Side-chain swaps in a nanobody against ribosomal protein uS17c

The target is small ribosomal subunit protein uS17c from Magnoliopsida.

Target sequence: MKPVIGMVVSNKMQKSVVVAVDHLFHHKLYNRYVKRTSKFMAHDENNECNIGDRVRLDPSRPLSKRKHWVVAEILKKARIYVPPSAKSSESSTNA

Starting nanobody, numbered sequentially rather than by an antibody scheme: QVQLQESGGGLVQPGGSLRLSCAASGTFEDNSELGWYRQAPGKERELVASIYMYDDIDYAESVEGRFTISRDNVKNTLYLQMNSLKPEDTAMYYCRDELYNSWGQGTQVTVSS

Predicted starting complex, target first:
Amino acid sequence: MKPVIGMVVSNKMQKSVVVAVDHLFHHKLYNRYVKRTSKFMAHDENNECNIGDRVRLDPSRPLSKRKHWVVAEILKKARIYVPPSAKSSESSTNA
Amino acid sequence: QVQLQESGGGLVQPGGSLRLSCAASGTFEDNSELGWYRQAPGKERELVASIYMYDDIDYAESVEGRFTISRDNVKNTLYLQMNSLKPEDTAMYYCRDELYNSWGQGTQVTVSS
């Protein structure tokens, strides 16, 4: 199996995430590419992934029936609203 | 697994422009993320720009507005257009295929009068 890159769509489980992986698919009818999405369950040992993060998944030994992937690297963190207290070191400094 | 070869580096005056190319020995995966990194002497390698698939682009703050990343899926080539170059941009520039964690050998960019 080869690695894949996708976006985290669920992180509700301990040490596990669901990742949506997009592929381009050649559409023969109009000789153009169509995006197809698959979902994989992957191991996130440190619970570092958030919904919207882009991650590389490396294949691994089966960790469970559905979990054959590990999160190898978080390539890009989600762009989400960052409240002033969460974004600012000022809030961390005051705490 | 692809082999990557950078080209287009060189010596340029401040304010000048260069276009880097990264040619692959095979086809980039459609699912891949491709990136340009740089390393100045005595510093850590840093991300300069990345492109996911064909439309999800990110730039380092220090180069935003001056550099443009692009990929050509027909030629399987990654580009970095560098405008308004500064001496601080002097570094060895590397192409990376994030999917396979593959690196090119690098191309030197030197910005000096």
């Amino acid at each position: 199996m080869k690695p894949v890159i996708g976006m985290v769509v669920s992180n509700k489980m301990q040490k596990s995430v669901v990742v949506a992986v997009d592929h381009l698919f050649h559409h023969k009818l109009y000789n153009r590419y169509v995006k197809r999405t698959s979902k994989f369950m992957a191991h996130d040992e440190n619970n570092e992934c958030n919904i919207g993060d882009r991650v590389r998944l490396d294949p691994s030994r089966p960790l469970s029936k559905r979990k054959h992937w590990v999160v190898a690297e978080i390539l890009k963190k989600a762009r989400i609203y960052v409240p002033p207290s969460a974004k600012s070191s000022e809030s961390s400094t005051n705490a | 697994q692809v082999q990557l070869q950078e080209s287009g580096g060189g010596l340029v005056q401040p304010g000048g422009s260069l276009r880097l190319s990264c040619a692959a020995s095979g086809t980039f995966e459609d699912n891949s993320e491709l990136g340009w990194y740089r390393q100045a002497p005595g510093k850590e390698r840093e991300l300069v720009a990345s492109i996911y698939m064909y439309d999800d682009i990110d730039y380092a703050e220090s180069v935003e507005g001056r550099f443009t990343i692009s990929r050509d899926n027909v030629k399987n080539t990654l580009y970095l257009q560098m405008n308004s170059l500064k001496p601080e941009d002097t570094a060895m520039y590397y192409c990376r295929d994030e999917l396979y964690n593959s690196w090119g050998q690098g191309t030197q960019v030197t910005v000096s009068s």

Every statement about binding here comes from scoring the interface of a predicted structure, so neither structures nor outcomes are measured.

What does D56I + L99Y do to the starting nanobody?

Prediction: The mutant is predicted to bind far more weakly. Originally, nanobody D56 in CDR2 forms a salt bridge with target R54, and L99 in CDR3 rests against target P3, V4 and I5. Isoleucine removes the charge and tyrosine adds bulk. Either could hurt, but the mutant cannot be placed reliably on the target, so the cause stays open.

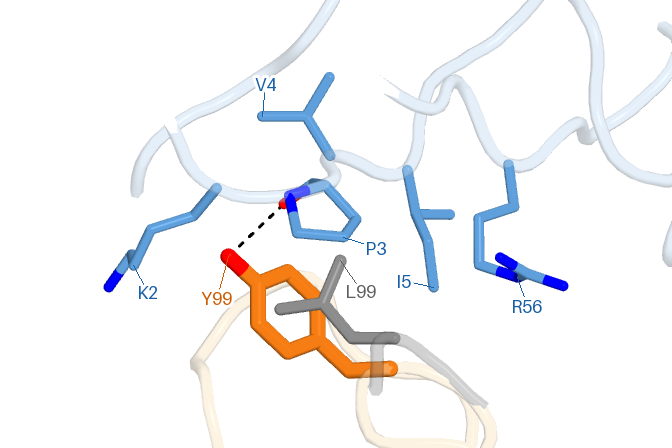
L99Y beside target P3, V4 and I5, with the old side chain gray, the new one orange and target residues blue. Only one of the repeated predictions is pictured each time, with dashes for its possible hydrogen bonds; the discussion ignores those that don't recur across predictions.

How does the starting nanobody respond to E33Y + E98M?

Prediction: The pair is computed to be favorable, and this mutant becomes the current lead. In CDR1, position 33 trades a salt bridge with target R54 for packing across target I5, R54 and L75. In CDR3, methionine keeps the backbone hydrogen bond to target R56 and the contact with L75, while removing a negative charge near target E73. Broader packing, less repulsion or both may outweigh nanobody N31 losing its hydrogen bonds to the target backbone.

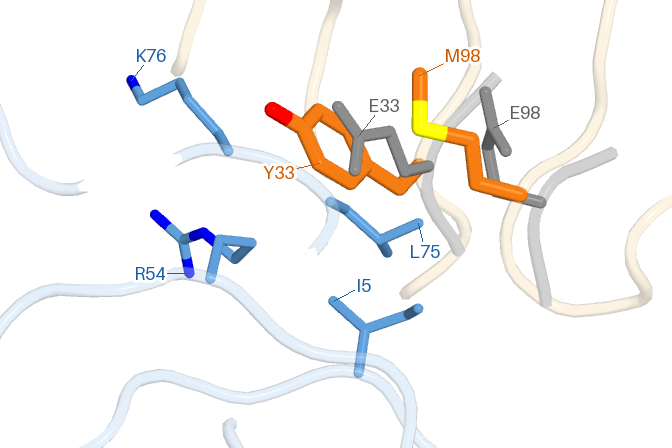
E33Y + E98M with target I5, R54, L75 and K76.

What follows from M53N in CDR2?

Prediction: This swap is predicted to be beneficial and is carried forward. Methionine lies against target D22 and L24, whereas asparagine keeps the L24 contact and hydrogen bonds to the D22 backbone. Nanobody N31 also regains its bonds to the backbone of target I5 and D22. A short amide seems well suited to this accessible stretch of strand.

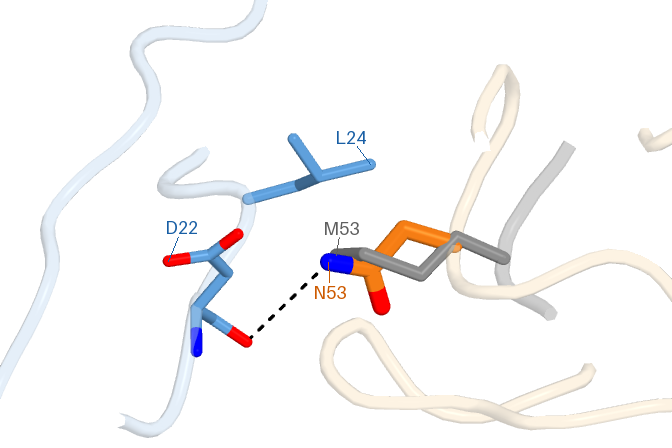
M53N with target D22 and L24.

Does Y33F in the nanobody make a difference?

Prediction: The mutant is predicted to bind more weakly, so tyrosine stays. Phenylalanine still covers target I5, R54 and L75 and also reaches K76, but nanobody N31 loses its hold on target I5 and H23. The tyrosine hydroxyl may help position CDR1, although it has no evident partner on the target.

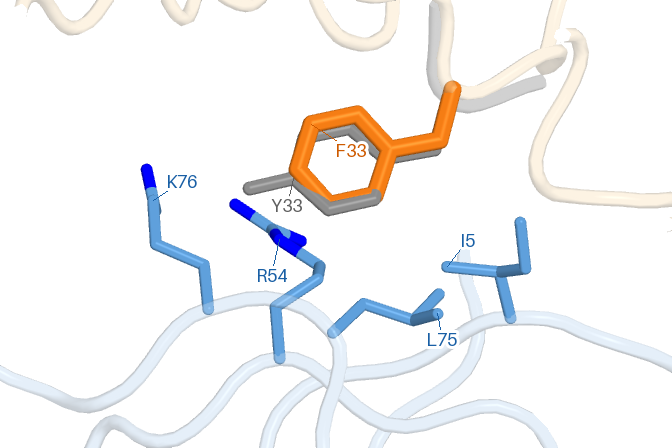
Y33F with target I5, R54, L75 and K76.

What about Y33W at the same position?

Prediction: Tryptophan is computed to be strongly unfavorable. No dependable model of the complex emerges, so its contacts are unknown. The double ring may fit poorly where tyrosine lies against target I5, R54 and L75.

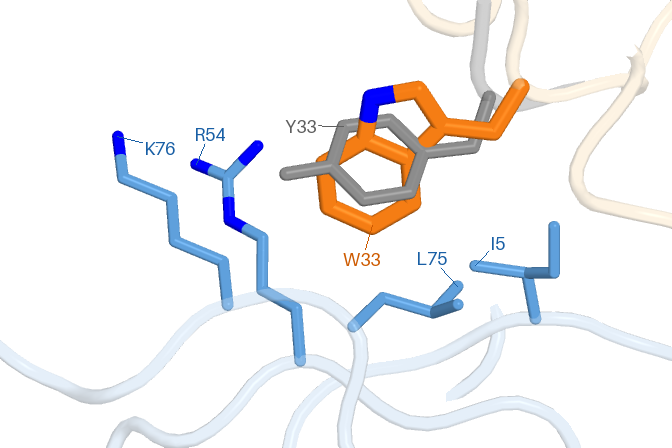
Y33W with target I5, R54, L75 and K76.

How does R96Y in CDR3 fare?

Prediction: Much weaker binding is predicted. Nanobody R96 forms a salt bridge with target E73, despite lying near the positive target R56. The mutant has no trustworthy placement to inspect, but losing that bridge plausibly costs more than relieving the repulsion gains.

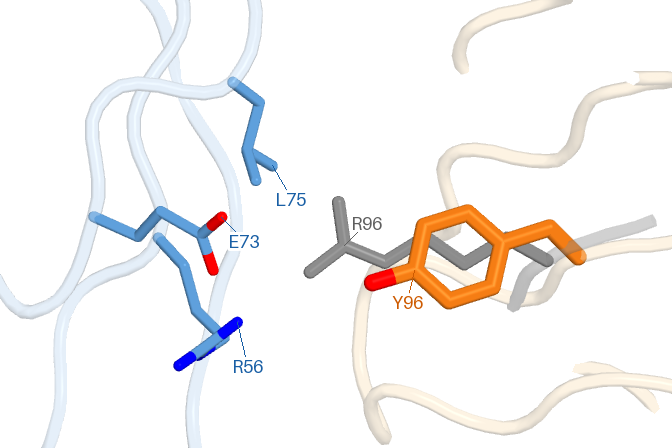
R96Y with target R56, E73 and L75.

What happens when the current lead receives N31D + Y52F?

Prediction: Together they are predicted to be highly deleterious. Nanobody N31 and Y52 each hydrogen bond to the backbone of target I5 and D22. Aspartate only grazes I5, while phenylalanine keeps packing against target I5 and R54 without those bonds. Nanobody N53 loses its backbone partner too. Both swaps remove a hydrogen-bond donor, a likely cause, though their shares cannot be separated.

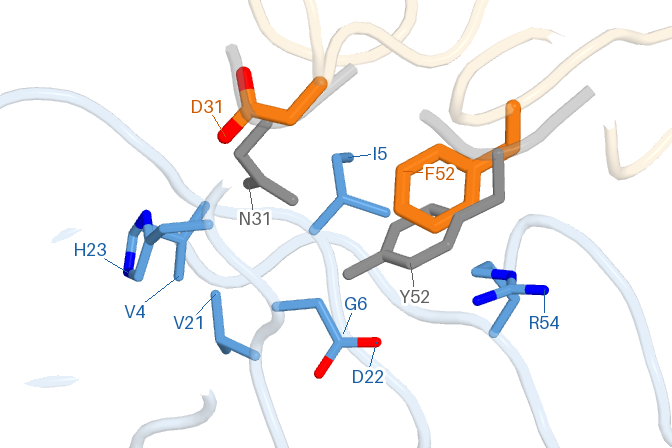
N31D + Y52F with target I5, D22, H23 and R54.

What is the effect of Y33V + D58W?

Prediction: This mutant is predicted to bind much more weakly. Valine in CDR1 reaches target I5 but no longer R54 or L75. Tryptophan in CDR2 touches target K76 without the salt bridge that aspartate makes. Nanobody N31 also loses its bonds to the target backbone, so lost packing and lost polar contacts may both contribute.

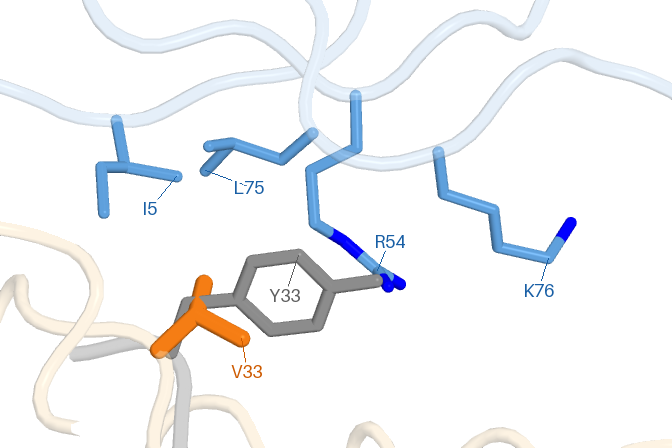
Y33V with target I5, R54, L75 and K76.

How does Y54D + I57L in CDR2 compare with the current lead?

Prediction: The mutant is predicted to bind more tightly, and both swaps join the current lead. Nanobody position 54 touches target L24 before and after, and position 57 has no lasting contact in either form. Elsewhere, nanobody D30 gains contact with target H23 and nanobody Y100 eases off target P3. These small changes do not clearly explain the gain.

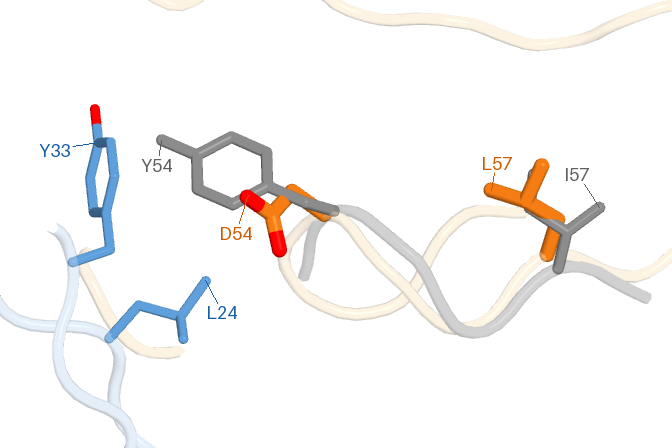
Y54D + I57L with target L24 and Y33.

What if nanobody position 54 changes again, with D54L?

Prediction: The swap is predicted to be neutral, and aspartate stays. Leucine keeps the contact with target L24 and adds one with the target's own Y33, while nanobody Y100 returns to target P3. Extra nonpolar contact here apparently brings little net benefit.

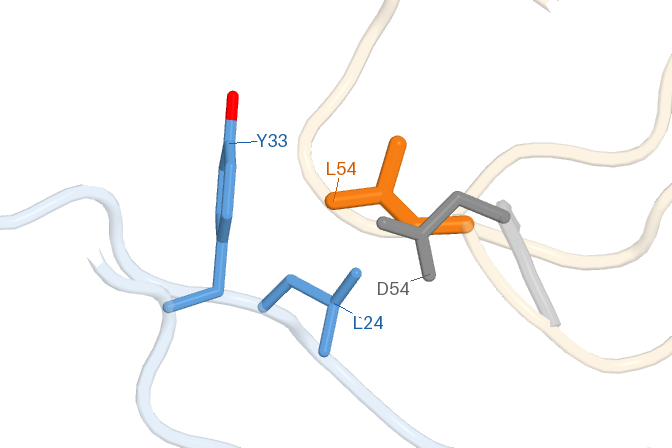
D54L with target L24 and Y33.

Where does N31D + D56S leave the nanobody?

Prediction: The combination is computed to be very unfavorable. Nanobody D31 forms a salt bridge with target K2 in place of asparagine's bonds to the backbone of target I5 and D22. Nanobody S56 offers target R54 a hydrogen bond instead of a salt bridge, and nanobody D30 loses target H23 and L24. The new charge pair seems unable to cover these losses.

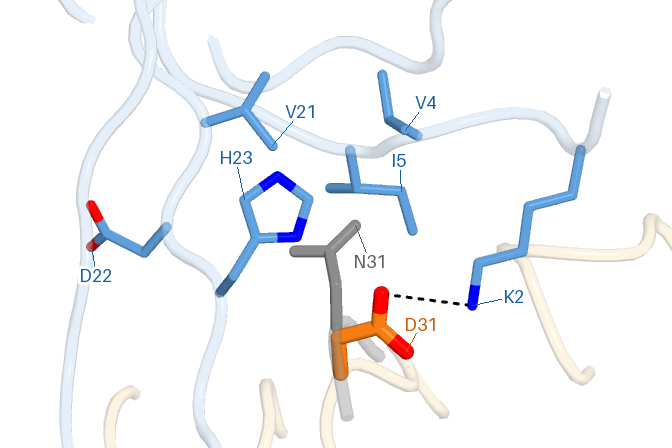
N31D with target K2, I5, D22 and H23.

What comes of N53E + D54W in CDR2?

Prediction: Binding is predicted to be far weaker. Glutamate loses asparagine's hydrogen bond to the backbone of target D22, and neither new side chain settles against target L24. Nanobody D30 and N31 lose contacts along the same strand. Glutamate's lack of a donor may be responsible, as may tryptophan's bulk.

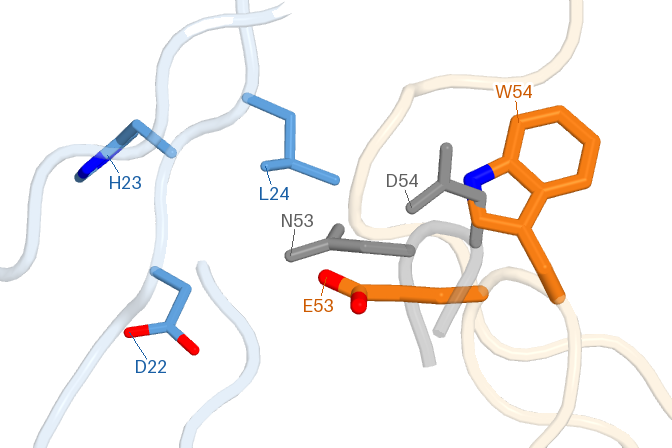
N53E + D54W with target D22, H23 and L24.

How does the current lead respond to Y33L + L99G?

Prediction: These swaps are predicted to be strongly deleterious. Leucine in CDR1 still meets target I5, R54 and L75, but glycine in CDR3 has no side chain to cover target P3, V4 and I5. That missing packing is a plausible cause. The CDR1 swap may also cost something, since Y33F keeps the same partners and still falls short.

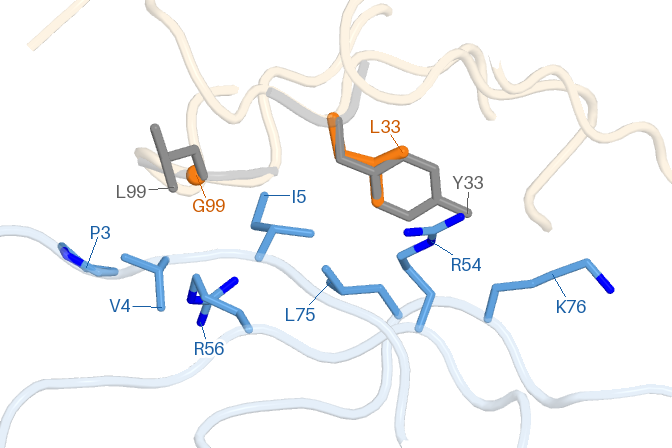
Y33L + L99G with target P3, V4, I5, R54 and L75.

What does N31L + M98D do?

Prediction: The mutant is predicted to bind more weakly. Leucine in CDR1 cannot reproduce asparagine's bonds to the backbone of target I5 and D22 and finds no stable partner. Aspartate in CDR3 retains methionine's contacts with target R56 and L75. The nanobody shifts, bringing its S50 and D58 to target R54 and breaking the salt bridge from its E29 to target K2, so the cost is hard to assign.

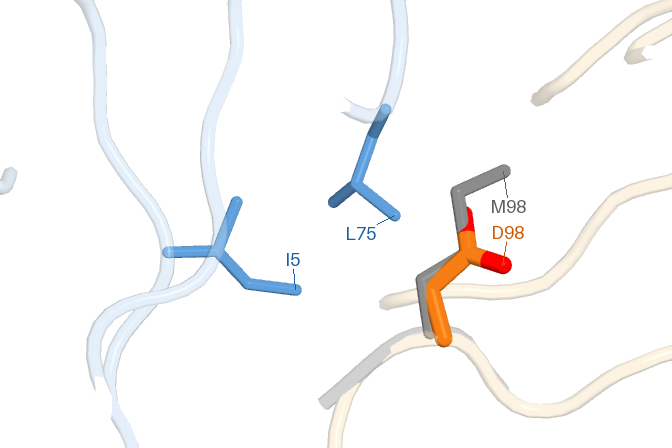
M98D with target I5 and L75.

How does N53R in CDR2 turn out?

Prediction: Arginine is computed to be highly unfavorable. It only brushes target D22, giving up asparagine's bond to that backbone and its packing with target L24. Nanobody D30 and N31 also lose contacts nearby. Arginine can donate hydrogen bonds, so length and geometry probably matter here as well.

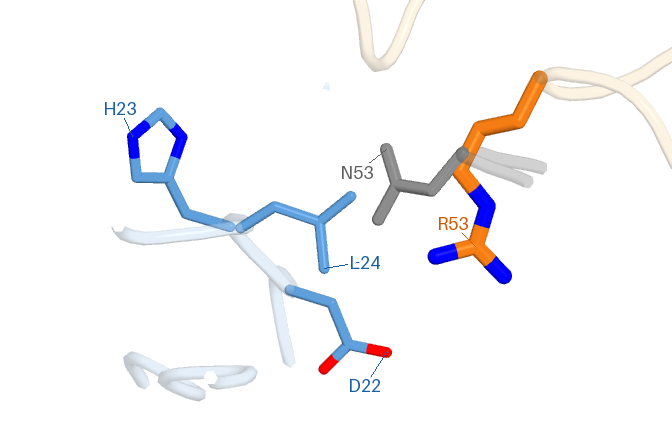
N53R with target D22, H23 and L24.

What results from D30F + Y33E in CDR1?

Prediction: This pair is predicted to weaken binding greatly. Phenylalanine lies against target H23 and L24, but the backbone-to-backbone hydrogen bond with L24 disappears. Glutamate restores the salt bridge with target R54 while giving up I5 and L75, and nanobody N53 loses its bond to target D22. Charge pairing seems insufficient to offset these combined losses.

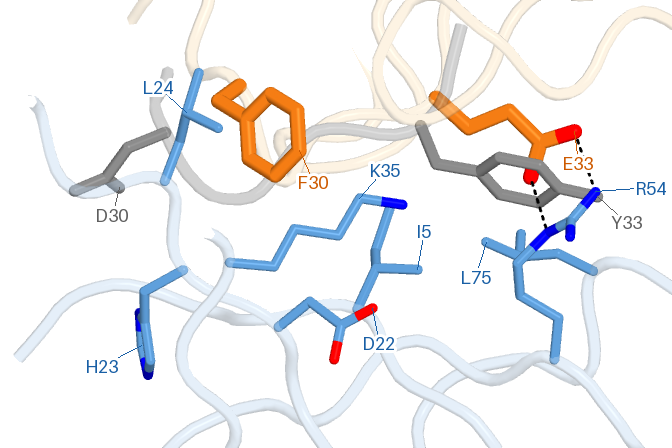
D30F + Y33E with target I5, H23, L24, R54 and L75.

Does Y100R in CDR3 make a difference?

Prediction: Predicted binding is essentially unchanged, and the current lead stays. Tyrosine only skims target K2, and arginine makes no persistent contact, although nanobody N101 now meets target R56. This position appears peripheral.

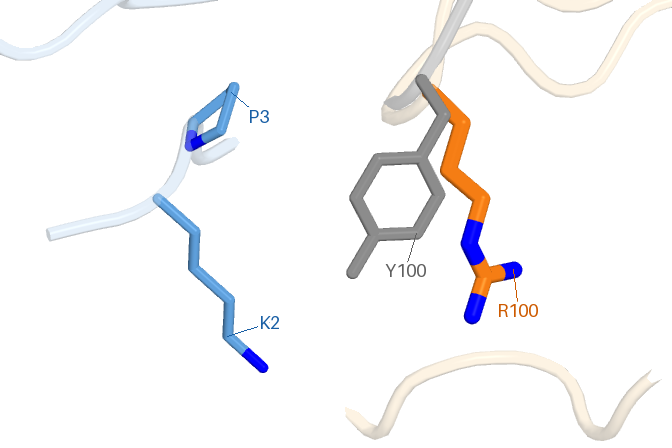
Y100R with target K2 and P3.

What happens with N53D + D56E in CDR2?

Prediction: The mutant is predicted to bind far more weakly. Glutamate keeps the salt bridge with target R54 and adds one with K76. Aspartate, however, loses the hydrogen bond to the backbone of target D22, and nanobody D30 and N31 lose neighboring contacts. Aspartate resembles asparagine in size but lacks its donor, which points to position 53 without isolating it.

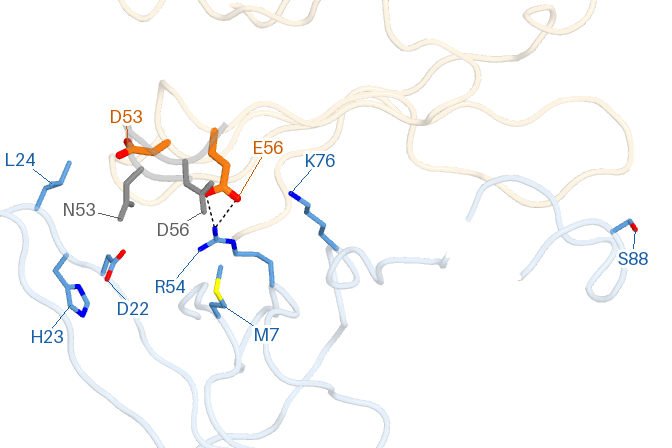
N53D + D56E with target D22, L24, R54 and K76.

The best design overall carries E33Y + M53N + Y54D + I57L + E98M. It is predicted to bind far more tightly than the starting nanobody, with moderate confidence in the modelled interface.

Final sequence: QVQLQESGGGLVQPGGSLRLSCAASGTFEDNSYLGWYRQAPGKERELVASIYNDDDLDYAESVEGRFTISRDNVKNTLYLQMNSLKPEDTAMYYCRDMLYNSWGQGTQVTVSS

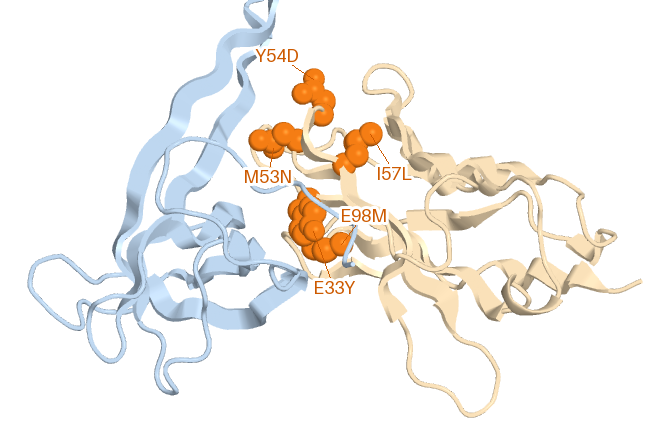
The final complex, with the target pale blue, the nanobody pale orange and side chains that differ from the start as orange spheres.

The predictions favor a binder that hydrogen bonds to the target's strand backbone. Nanobody N31 and Y52 do so at target I5 and D22, nanobody N53 adds a bond to D22, and the backbone of nanobody D30 pairs with that of target L24. Short amides appear to suit positions 31 and 53, and a hydroxyl-bearing ring suits position 52.

Around these bonds, the favored design places its Y33 across target I5, R54 and L75, its uncharged M98 on target L75, and its L99 on target P3, V4 and I5. It also matches charges, pairing nanobody E29, D56 and R96 with target K2, R54 and E73 respectively, and nanobody D58 with target K76 and R79. Nanobody positions 54 and 100 allow some variation.

In the nanobody, the predictions argue against phenylalanine or tryptophan at 33, arginine at 53 and tyrosine at 96. With less certainty, because the swaps come in pairs, they also discourage removing the donors at 31, 52 and 53, the negative charges at 56 and 58, or the leucine at 99.